Side-chain preferences of a nanobody designed against a bacterial PadR domain

A tryptophan stands on one helix of the binding site, among a histidine, a valine and a pair of glutamates, in a largely helical surface that mixes small hydrophobic residues with polar and acidic ones. The target is a bacterial protein containing an N-terminal domain of the PadR transcription regulator family, and the binder is a nanobody (VHH). All structures and binding changes described here are predictions of a computational model, not experimental observations.

Target sequence: MRGFIQPRLLLLLAKKTSHGYELMEALRAIPGSENLSDPGMMYRTLRQLEEAEVLRSAWDTGGRGPARRVYELTKIGHEHLEVWVAEIRKTRTHLDKFLAEYESIAENRSVKRRKRG

Starting nanobody: QVQLVETGGGLVQPGGSLKLSCAASGSIFDKYRTGWYRQAPGKQRELVATMIRDKSYISEDSVKGRFTISRDNAKNTVYLQMNSLKPEDTAVYYCNALNFLGVIETYWGQGTQVTVSS

This is the structural model for those sequences.
Amino acid sequence: MRGFIQPRLLLLLAKKTSHGYELMEALRAIPGSENLSDPGMMYRTLRQLEEAEVLRSAWDTGGRGPARRVYELTKIGHEHLEVWVAEIRKTRTHLDKFLAEYESIAENRSVKRRKRG
Amino acid sequence: QVQLVETGGGLVQPGGSLKLSCAASGSIFDKYRTGWYRQAPGKQRELVATMIRDKSYISEDSVKGRFTISRDNAKNTVYLQMNSLKPEDTAVYYCNALNFLGVIETYWGQGTQVTVSS
Repeated sequence: MRGFIQPRLLLLLAKKTSHGYELMEALRAIPGSENLSDPGMMYRTLRQLEEAEVLRSAWDTGGRGPARRVYELTKIGHEHLEVWVAEIRKTRTHLDKFLAEYESIAENRSVKRRKRG
Repeated sequence: QVQLVETGGGLVQPGGSLKLSCAASGSIFDKYRTGWYRQAPGKQRELVATMIRDKSYISEDSVKGRFTISRDNAKNTVYLQMNSLKPEDTAVYYCNALNFLGVIETYWGQGTQVTVSS
């Protein structure tokens, strides 16, 4: 799951502009996501994405408490998300084919046992 | 490991045209964002144009309408067509390739000088 923090962040930001703490909370809410909830990895990934013009950030001083960085997906960032979605769909298709082949073998074994038995 | 080689730079009169080429050592267009940056003396490197999955994006700056990015998949080459060149376009132009599927990786060419002077 570590390779999926980037597309998850892109998806969250495509829904709305978000503070880092909101992104971390959203990552933690994903079932089975212990590897996605590492703050150091998340902030390192956000920095890399900003350096690549995929997102941009600014200080938000309008809320209660200390100023916090807010992150926004750029036009380039929306296209990066679309590329990730296409890659994920391709991977899902390959996995579905593998499972279908396996189920075909398992089904044939079950049919043969019922006929013999 | 991707190696990028820029060609096509040179000295040109204002109003002239140049076409930059960036040849990649391997197939890059499936998983890499490719593009052109430029760096004028004393300035930070800035994005000029980029191409993602056959869609092109041009900087909103003074190059809009004058520069066009394109690619040739069979040659693993990305191009920057520069028209109506102005002295402020003088810079070293860098090709880059950014892999954003998995670990983010960025590769840069050595750059090619473009000088626009009368």

Residues are numbered sequentially along each chain, not by an antibody scheme. In the starting design, Arg33 of binder CDR1 hydrogen-bonds to target His80 and the backbone of target Ala52, and lies against target Ile76. CDR2 meets target Ile76, Glu79 and Val83, while CDR3 stretches from target Gln6, Gln48 and Leu49 to Trp84 and Glu87. Framework Tyr37 hydrogen-bonds to target Glu53. Each step makes substitutions in the binder and is compared with the current lead, initially the starting design.

Step 1. With Leu98Asp/Phe100Met in CDR3, predicted binding is weaker. Leu98 originally rests against target Ala52, while Phe100 covers target His80 and Val83 and hydrogen-bonds through its backbone to Gln6 and Trp84. The variant cannot be placed reliably, so its contacts are unknown. A charge beside the alanine, or a flexible chain in place of the ring, could be responsible. The pair is discarded.

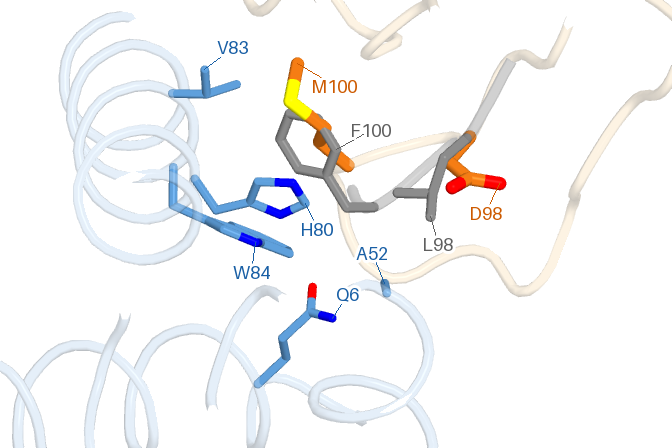
Leu98Asp/Phe100Met near target Gln6, Ala52, His80, Val83 and Trp84, with old side chains gray, new ones orange and target residues blue. Here and below, any dashes link polar atoms that lie close in one sampled model; some don't hold up in repeat predictions, and the text doesn't count them.

Step 2. Ile52Leu/Leu101Gln, in CDR2 and CDR3 respectively, is predicted to be strongly deleterious. In the lead, Ile52 lies against target Glu79, and Leu101 against target Val83, Trp84 and Glu87. No dependable complex emerges for the variant. A polar amide may cover the valine and tryptophan poorly, although the shifted branch point at binder position 52 could also matter. Neither change is kept.

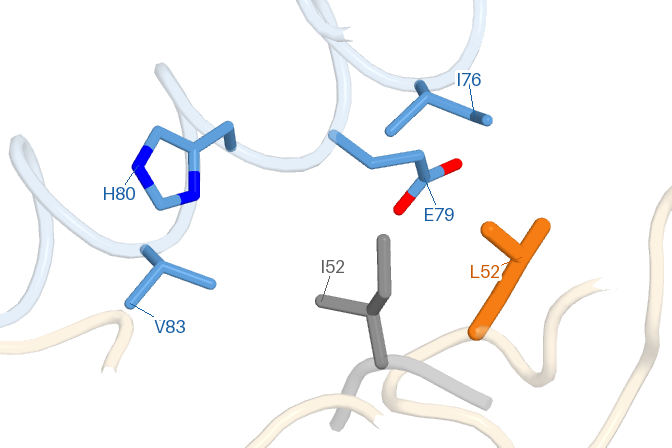
Ile52Leu beside target Ile76, Glu79, His80 and Val83.

Step 3. Predicted binding is much weaker for Arg33Asn/Leu101Ile, and the lead stands. The variant's position on the target is uncertain. Isoleucine preserves the hydrophobic character facing target Trp84, whereas asparagine is probably too short to reproduce the arginine's hydrogen bonds to target Ala52 and His80. Chemistry therefore casts more suspicion on the CDR1 change.

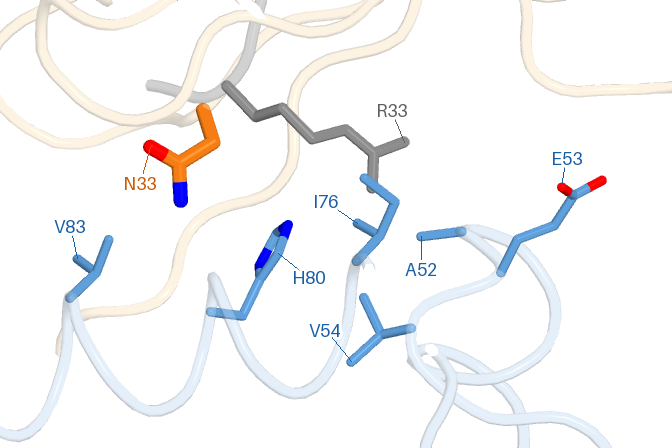
Arg33Asn with target Ala52, Glu53, Ile76 and His80.

Step 4. Ile52Val/Leu98Tyr is predicted to be neutral. Valine maintains the CDR2 contact with target Glu79 and tyrosine the CDR3 contact with target Ala52, and both also reach His80. Binder Gly102, however, loses its backbone hydrogen bond to target Gln6. A smaller β-branched residue at 52 and a ring at 98 seem to be accommodated without net gain, and the lead is unchanged.

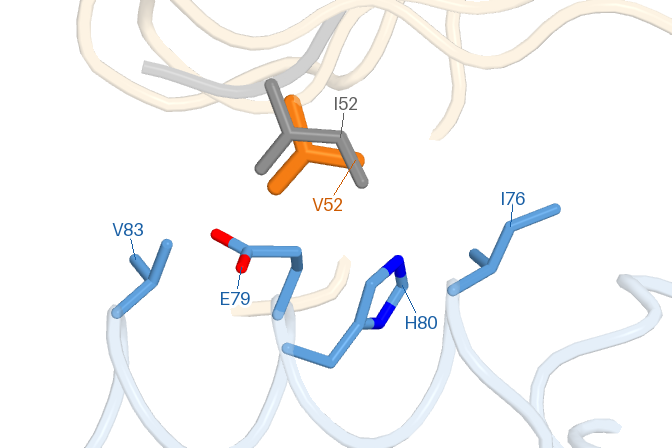
Ile52Val beside target Ile76, Glu79, His80 and Val83.

Step 5. Arg53Ser/Lys55Asp/Gly102Phe, spanning CDR2 and CDR3, is predicted to be very harmful and is dropped. In the lead, Arg53 leans on target Val83, Lys55 forms a salt bridge with target Glu79, and the Gly102 backbone bonds to target Gln6. The variant yields no trustworthy arrangement. Removing positive charge and adding an acid near Glu79 is a plausible cause, as is forcing a ring into a glycine position.

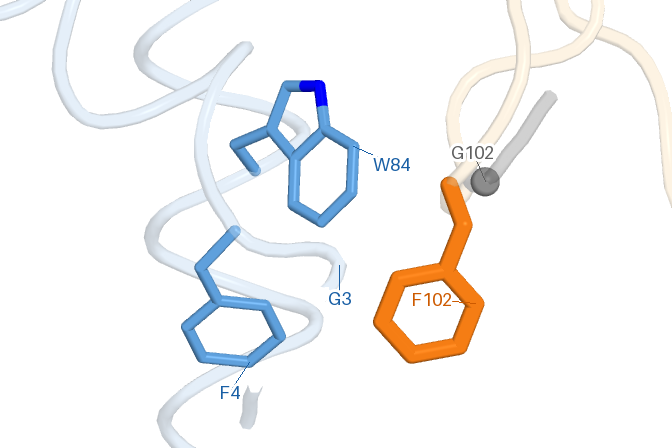
Gly102Phe near target Gly3, Phe4 and Trp84.

Step 6. For Arg33His/Phe100Arg/Gly102Arg, predicted binding is far weaker. The model cannot settle on a complex, and the lead is retained. Histidine lacks the reach with which Arg33 links target Ala52 and His80. The new CDR3 arginines replace the ring over target His80 and Val83 and the glycine next to Gln6 with long, charged chains. Any of these changes might disrupt the fit.

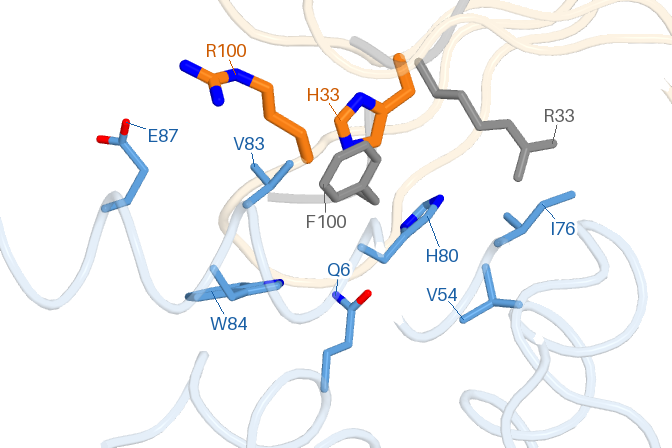
Arg33His and Phe100Arg among target Gln6, Ile76, His80, Val83 and Trp84.

Step 7. Tyr57Ser/Leu101Ile is predicted to be harmless, though no improvement, and is not adopted. In CDR2, serine only grazes target Glu79, against which the tyrosine rested. Ile101 holds target Trp84 and Glu87 but releases Val83, which binder Ile52 now meets. Binder Arg53 gains a salt bridge with target Glu87, Lys55 switches from target Glu79 to Glu82, and Thr50 leaves target Ile76. These exchanges may cancel. The tolerance of Ile101 here further implicates Arg33Asn in step 3.

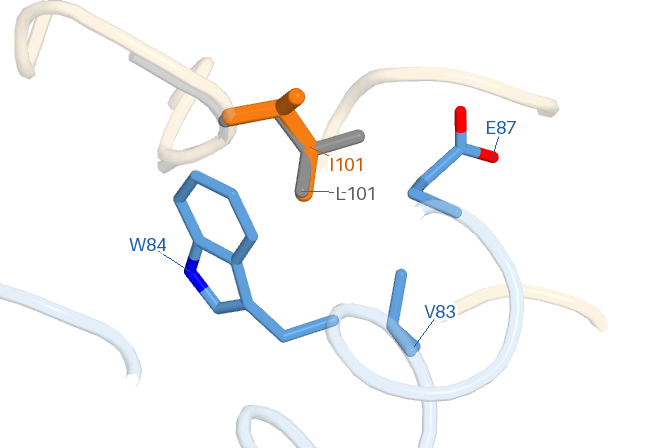
Leu101Ile against target Val83, Trp84 and Glu87.

Step 8. The CDR2 pair Ile52Asn/Arg53Met is predicted to be highly deleterious. The original residues touch target Glu79 and Val83 respectively, but the variant has no well-defined binding mode. Asparagine makes a hydrophobic position polar, and methionine keeps much of the arginine's length while removing its charge near an acidic helix. Either may be costly, and both are discarded.

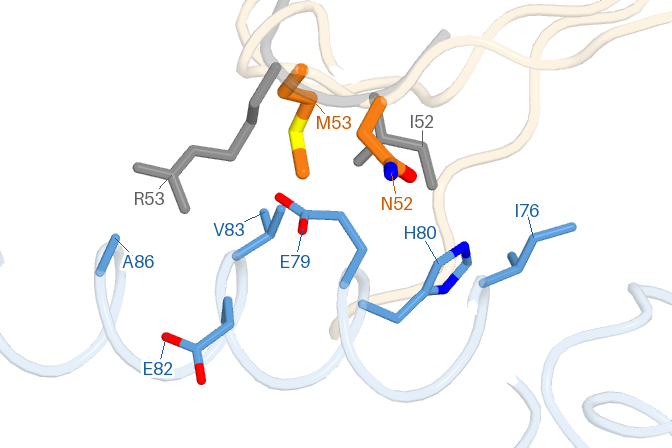
Ile52Asn/Arg53Met laid onto the earlier design's pose, near target Ile76, Glu79, Glu82 and Val83.

Step 9. Ile52Leu/Arg53Met/Tyr57Arg, all in CDR2, makes predicted binding much weaker. It alters the residues lying against target Glu79 and Val83, and no reliable placement is found. Arginine at 57 could in principle pair with Glu79, but it evidently does not rescue this combination. Leu52 and Met53 each recur from an earlier setback, which raises suspicion without isolating either. The lead stays.

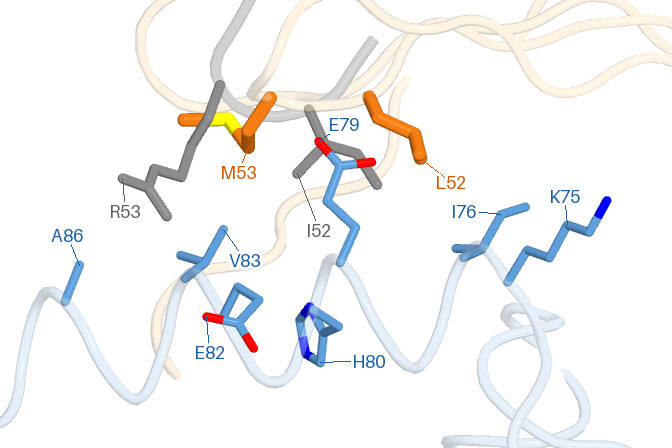
Ile52Leu and Arg53Met beside target Lys75, Ile76, Glu79, Glu82 and Val83.

Step 10. Arg33Ile/Thr50Val is predicted to be severely harmful and is set aside. Both original residues, in CDR1 and CDR2, contact target Ile76, so hydrophobic replacements might seem suitable, yet the resulting complex is too uncertain to interpret. The isoleucine side chain cannot hydrogen-bond to target Ala52 or His80, suggesting that nonpolar contact alone is insufficient at 33. Loss of the threonine hydroxyl may contribute.

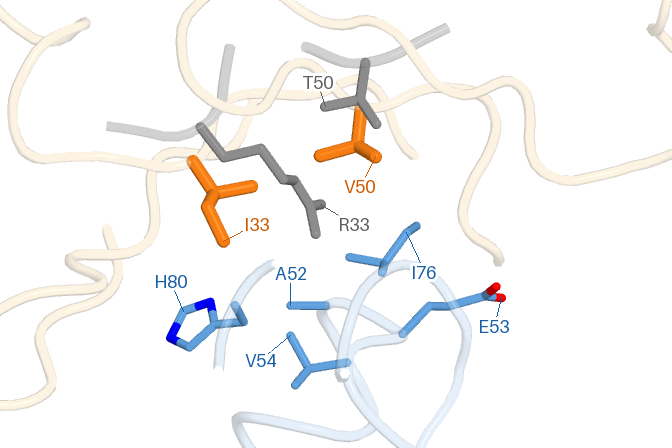
Arg33Ile/Thr50Val near target Ala52, Glu53, Ile76 and His80.

Step 11. With Phe100Ile/Leu101Phe/Val103Leu in CDR3, predicted binding is stronger. Ile100 still covers target His80 and Val83, though without the former backbone hydrogen bonds. Phe101 keeps target Val83, Trp84 and Glu87, and its backbone bonds to Gln6, while that of binder Gly102 no longer does. Leu103 reaches target Gln6, Gln48 and Leu49, where valine had no steady partner, and binder Ile104 gives up Gln6 and Leu49. A ring beside the tryptophan and a longer chain at 103 may fill the surface better, but their contributions are inseparable. This variant becomes the current lead.

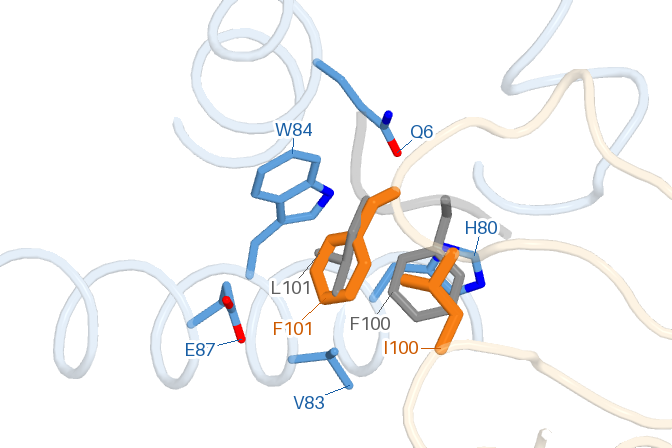
Phe100Ile and Leu101Phe with target Gln6, His80, Val83, Trp84 and Glu87.

Step 12. Arg33Phe/Tyr57Arg is predicted to be strongly deleterious. In the current lead, Arg33 adds a salt bridge with target Glu53 to its earlier contacts, and Tyr57 hydrogen-bonds to target Glu79. The variant cannot be positioned with confidence. Phenylalanine offers bulk without charge or hydrogen-bond donors, a likely mismatch, although Arg57 also appeared in the setback of step 9. Neither is retained.

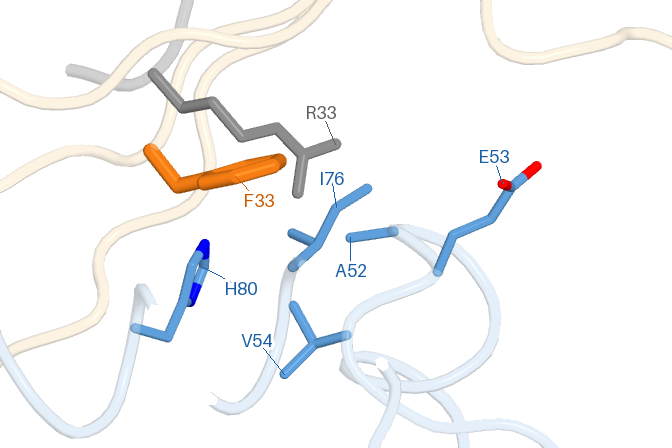
Arg33Phe among target Ala52, Glu53, Val54, Ile76 and His80.

Step 13. Predicted binding is weaker with Tyr57Trp/Ile100Leu. Tryptophan loses the tyrosine's hold on target Glu79 and finds no steady alternative. Leu100 keeps target His80 and gains a backbone hydrogen bond to Trp84, but leaves Val83. Binder Arg33 and Tyr37 lose their links to target Glu53, and Ile52 loses target Ile76. New contacts from binder Arg53 to target Glu87 and from binder Ile104 to target Leu49 apparently do not compensate. The lead is kept.

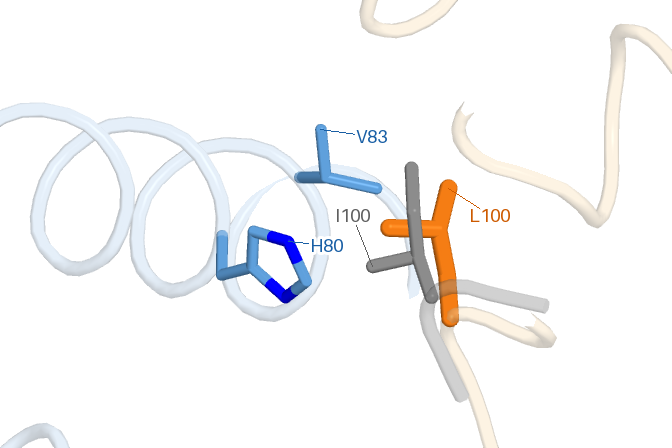
Ile100Leu beside target His80 and Val83.

Step 14. Arg33Asn/Ile100Leu is predicted to be very harmful, and is rejected. Its contacts cannot be assigned reliably. Since Leu100 allowed a defined complex and a smaller loss in step 13, the greater damage probably comes from shortening the CDR1 arginine that joins target Ala52, Glu53, Ile76 and His80.

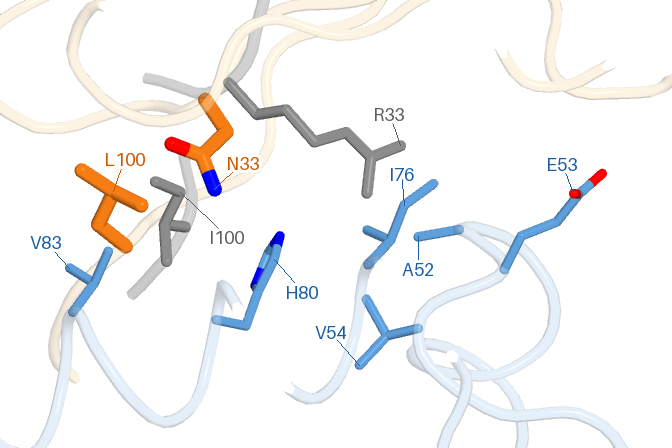
Arg33Asn/Ile100Leu near target Ala52, Glu53, Ile76, His80 and Val83.

Step 15. Lys31Asn/Tyr57Ile is predicted to be beneficial. CDR1 position 31 has no steady contact before or after. Ile57 trades the tyrosine's interactions with target Glu79 for contact with Lys75 and Ile76, whose aliphatic portions plausibly suit a compact hydrophobic residue. The gain comes despite the loss of salt bridges from binder Arg33 to target Glu53 and from binder Lys55 to target Glu79. An indirect effect of Asn31 cannot be excluded, and both substitutions enter the current lead.

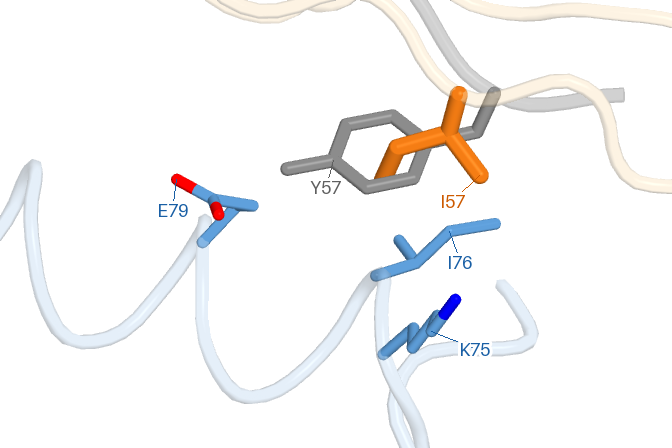
Tyr57Ile with target Lys75, Ile76 and Glu79.

Step 16. Asn31Val/Leu98Met/Thr106Asn leaves predicted binding weaker, and is not carried forward. Position 31 in CDR1 and position 106 in CDR3 remain without steady partners. Met98 lies against target Ala52, whereas the leucine only brushes Ala52 and His80. The contacts do not explain the loss.

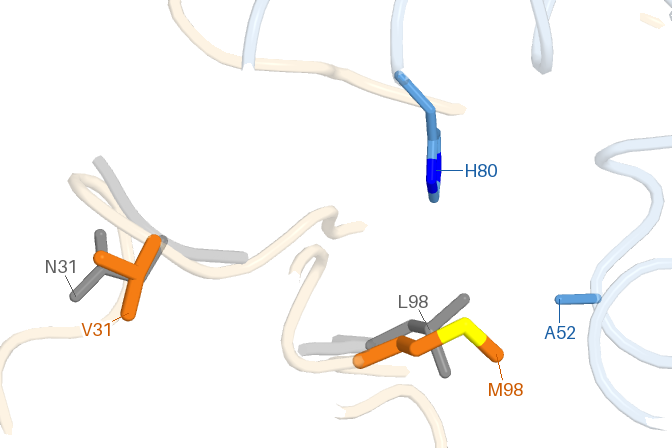
Asn31Val and Leu98Met, shown with target Ala52 and His80.

Step 17. Gly102Asn/Ile104Gly in CDR3 is predicted to be helpful, and the variant becomes the current lead. Neither glycine nor asparagine at 102 holds a steady contact here. Gly104 only skims target Gln48, against which the isoleucine rested, and binder Phe101 loses its backbone hydrogen bond to target Gln6. These contacts do not account for an improvement. Moving the glycine may ease the loop's conformation, but that is conjecture.

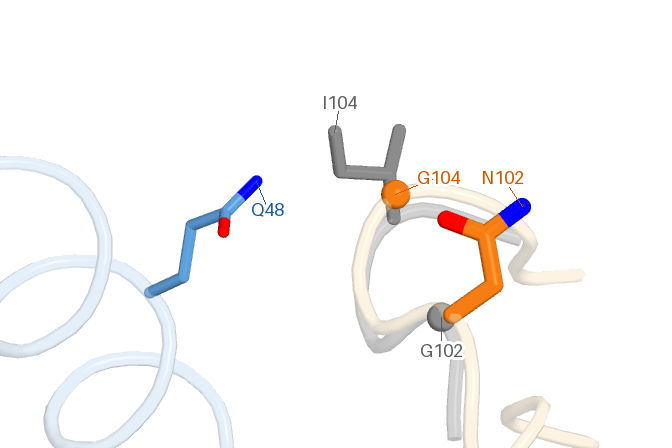
Gly102Asn/Ile104Gly near target Gln48.

Step 18. Predicted binding is essentially unchanged by Ser59Asn/Phe101Met/Leu103Ile. In CDR2, Asn59 gives up the serine's marginal contact with target Ile76. Met101 retains target Trp84 and Glu87 but not Val83, and Ile103 keeps target Gln48 and Leu49 while exchanging Gln6 for Ala52. In the binder framework, Tyr37 replaces Leu47 against target Glu53. Positions 101 and 103 thus appear to accept more than one hydrophobic shape. The lead remains in place.

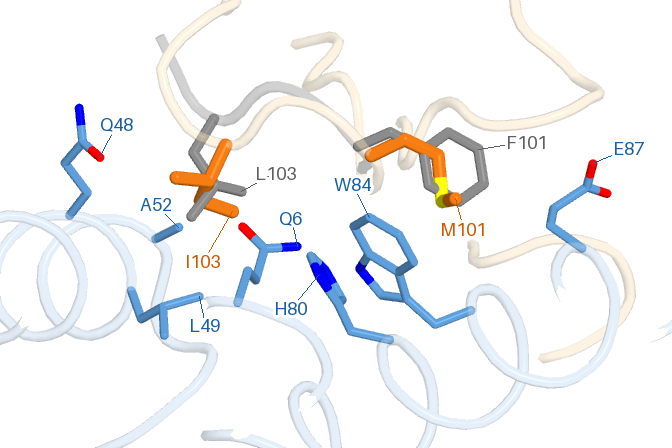
Phe101Met and Leu103Ile with target Gln6, Gln48, Leu49, Ala52, Trp84 and Glu87.

Step 19. Ile52Leu/Ile100Arg/Phe101Asn is predicted to be highly deleterious and is discarded. The nanobody adopts a different pose. Leu52 meets target Glu87 and Lys90 instead of Ile76 and Glu79. Arg100 forms a salt bridge with target Glu87 in place of the isoleucine's contacts with Gln6, His80 and Val83. Asn101 abandons target Val83, Trp84 and Glu87 and merely grazes Met1 and Gln6. Losing the hydrophobic pair in CDR3 probably undermines the original fit, although Leu52 may share the blame.

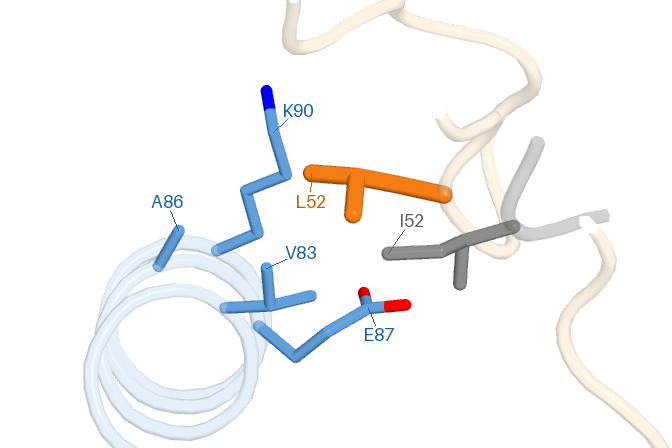
Ile52Leu with the old binder laid onto the new pose, near target Val83, Ala86, Glu87 and Lys90.

The best design overall is the lead from step 17, which carries Lys31Asn/Tyr57Ile/Phe100Ile/Leu101Phe/Gly102Asn/Val103Leu/Ile104Gly. Its predicted binding is much stronger than that of the starting design, and its interface is modelled with confidence.

Final nanobody: QVQLVETGGGLVQPGGSLKLSCAASGSIFDNYRTGWYRQAPGKQRELVATMIRDKSIISEDSVKGRFTISRDNAKNTVYLQMNSLKPEDTAVYYCNALNIFNLGETYWGQGTQVTVSS

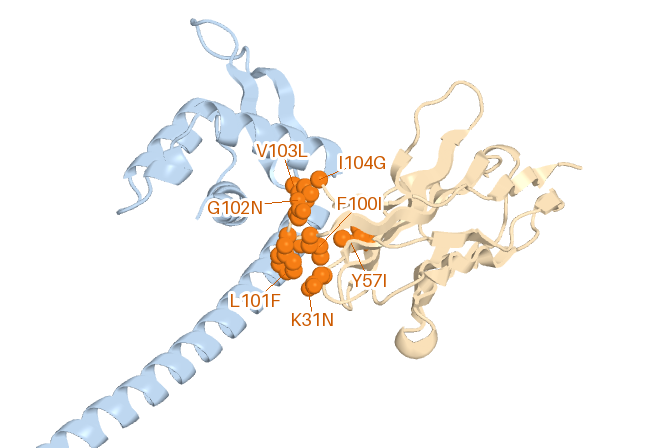
The whole final complex, with the target pale blue, the binder pale orange and side chains that differ from the start as orange spheres.

Because substitutions were always combined, the preferences at individual positions are inferences. The predictions favor arginine at binder position 33, where it lies against target Ile76 and hydrogen-bonds to His80 and the Ala52 backbone. Every variant replacing it, with asparagine, histidine, isoleucine or phenylalanine, has much weaker predicted binding.

In CDR3, the predictions favor hydrophobic side chains: isoleucine at 100 over target His80 and Val83, phenylalanine at 101 against target Val83, Trp84 and Glu87, and leucine at 103 against target Gln6, Gln48 and Leu49. Other hydrophobic residues can serve at 101 and 103, while methionine and leucine at 100 accompany losses. Asn102 and Gly104 are favored together, for reasons that remain unclear.

In CDR2, the favored arrangement surrounds target Ile76 and Glu79 with Thr50, a β-branched hydrophobic residue at 52 and isoleucine at 57, and retains the long basic side chains of Arg53 and Lys55 along the acidic helix. The predictions argue against leucine or asparagine at 52, arginine or tryptophan at 57, acids at 55 or 98, arginine at 100, polar amides at 101 and bulky residues at 102. Overall, they favor close hydrophobic coverage around a hydrogen-bonding arginine at 33 more consistently than they favor additional salt bridges.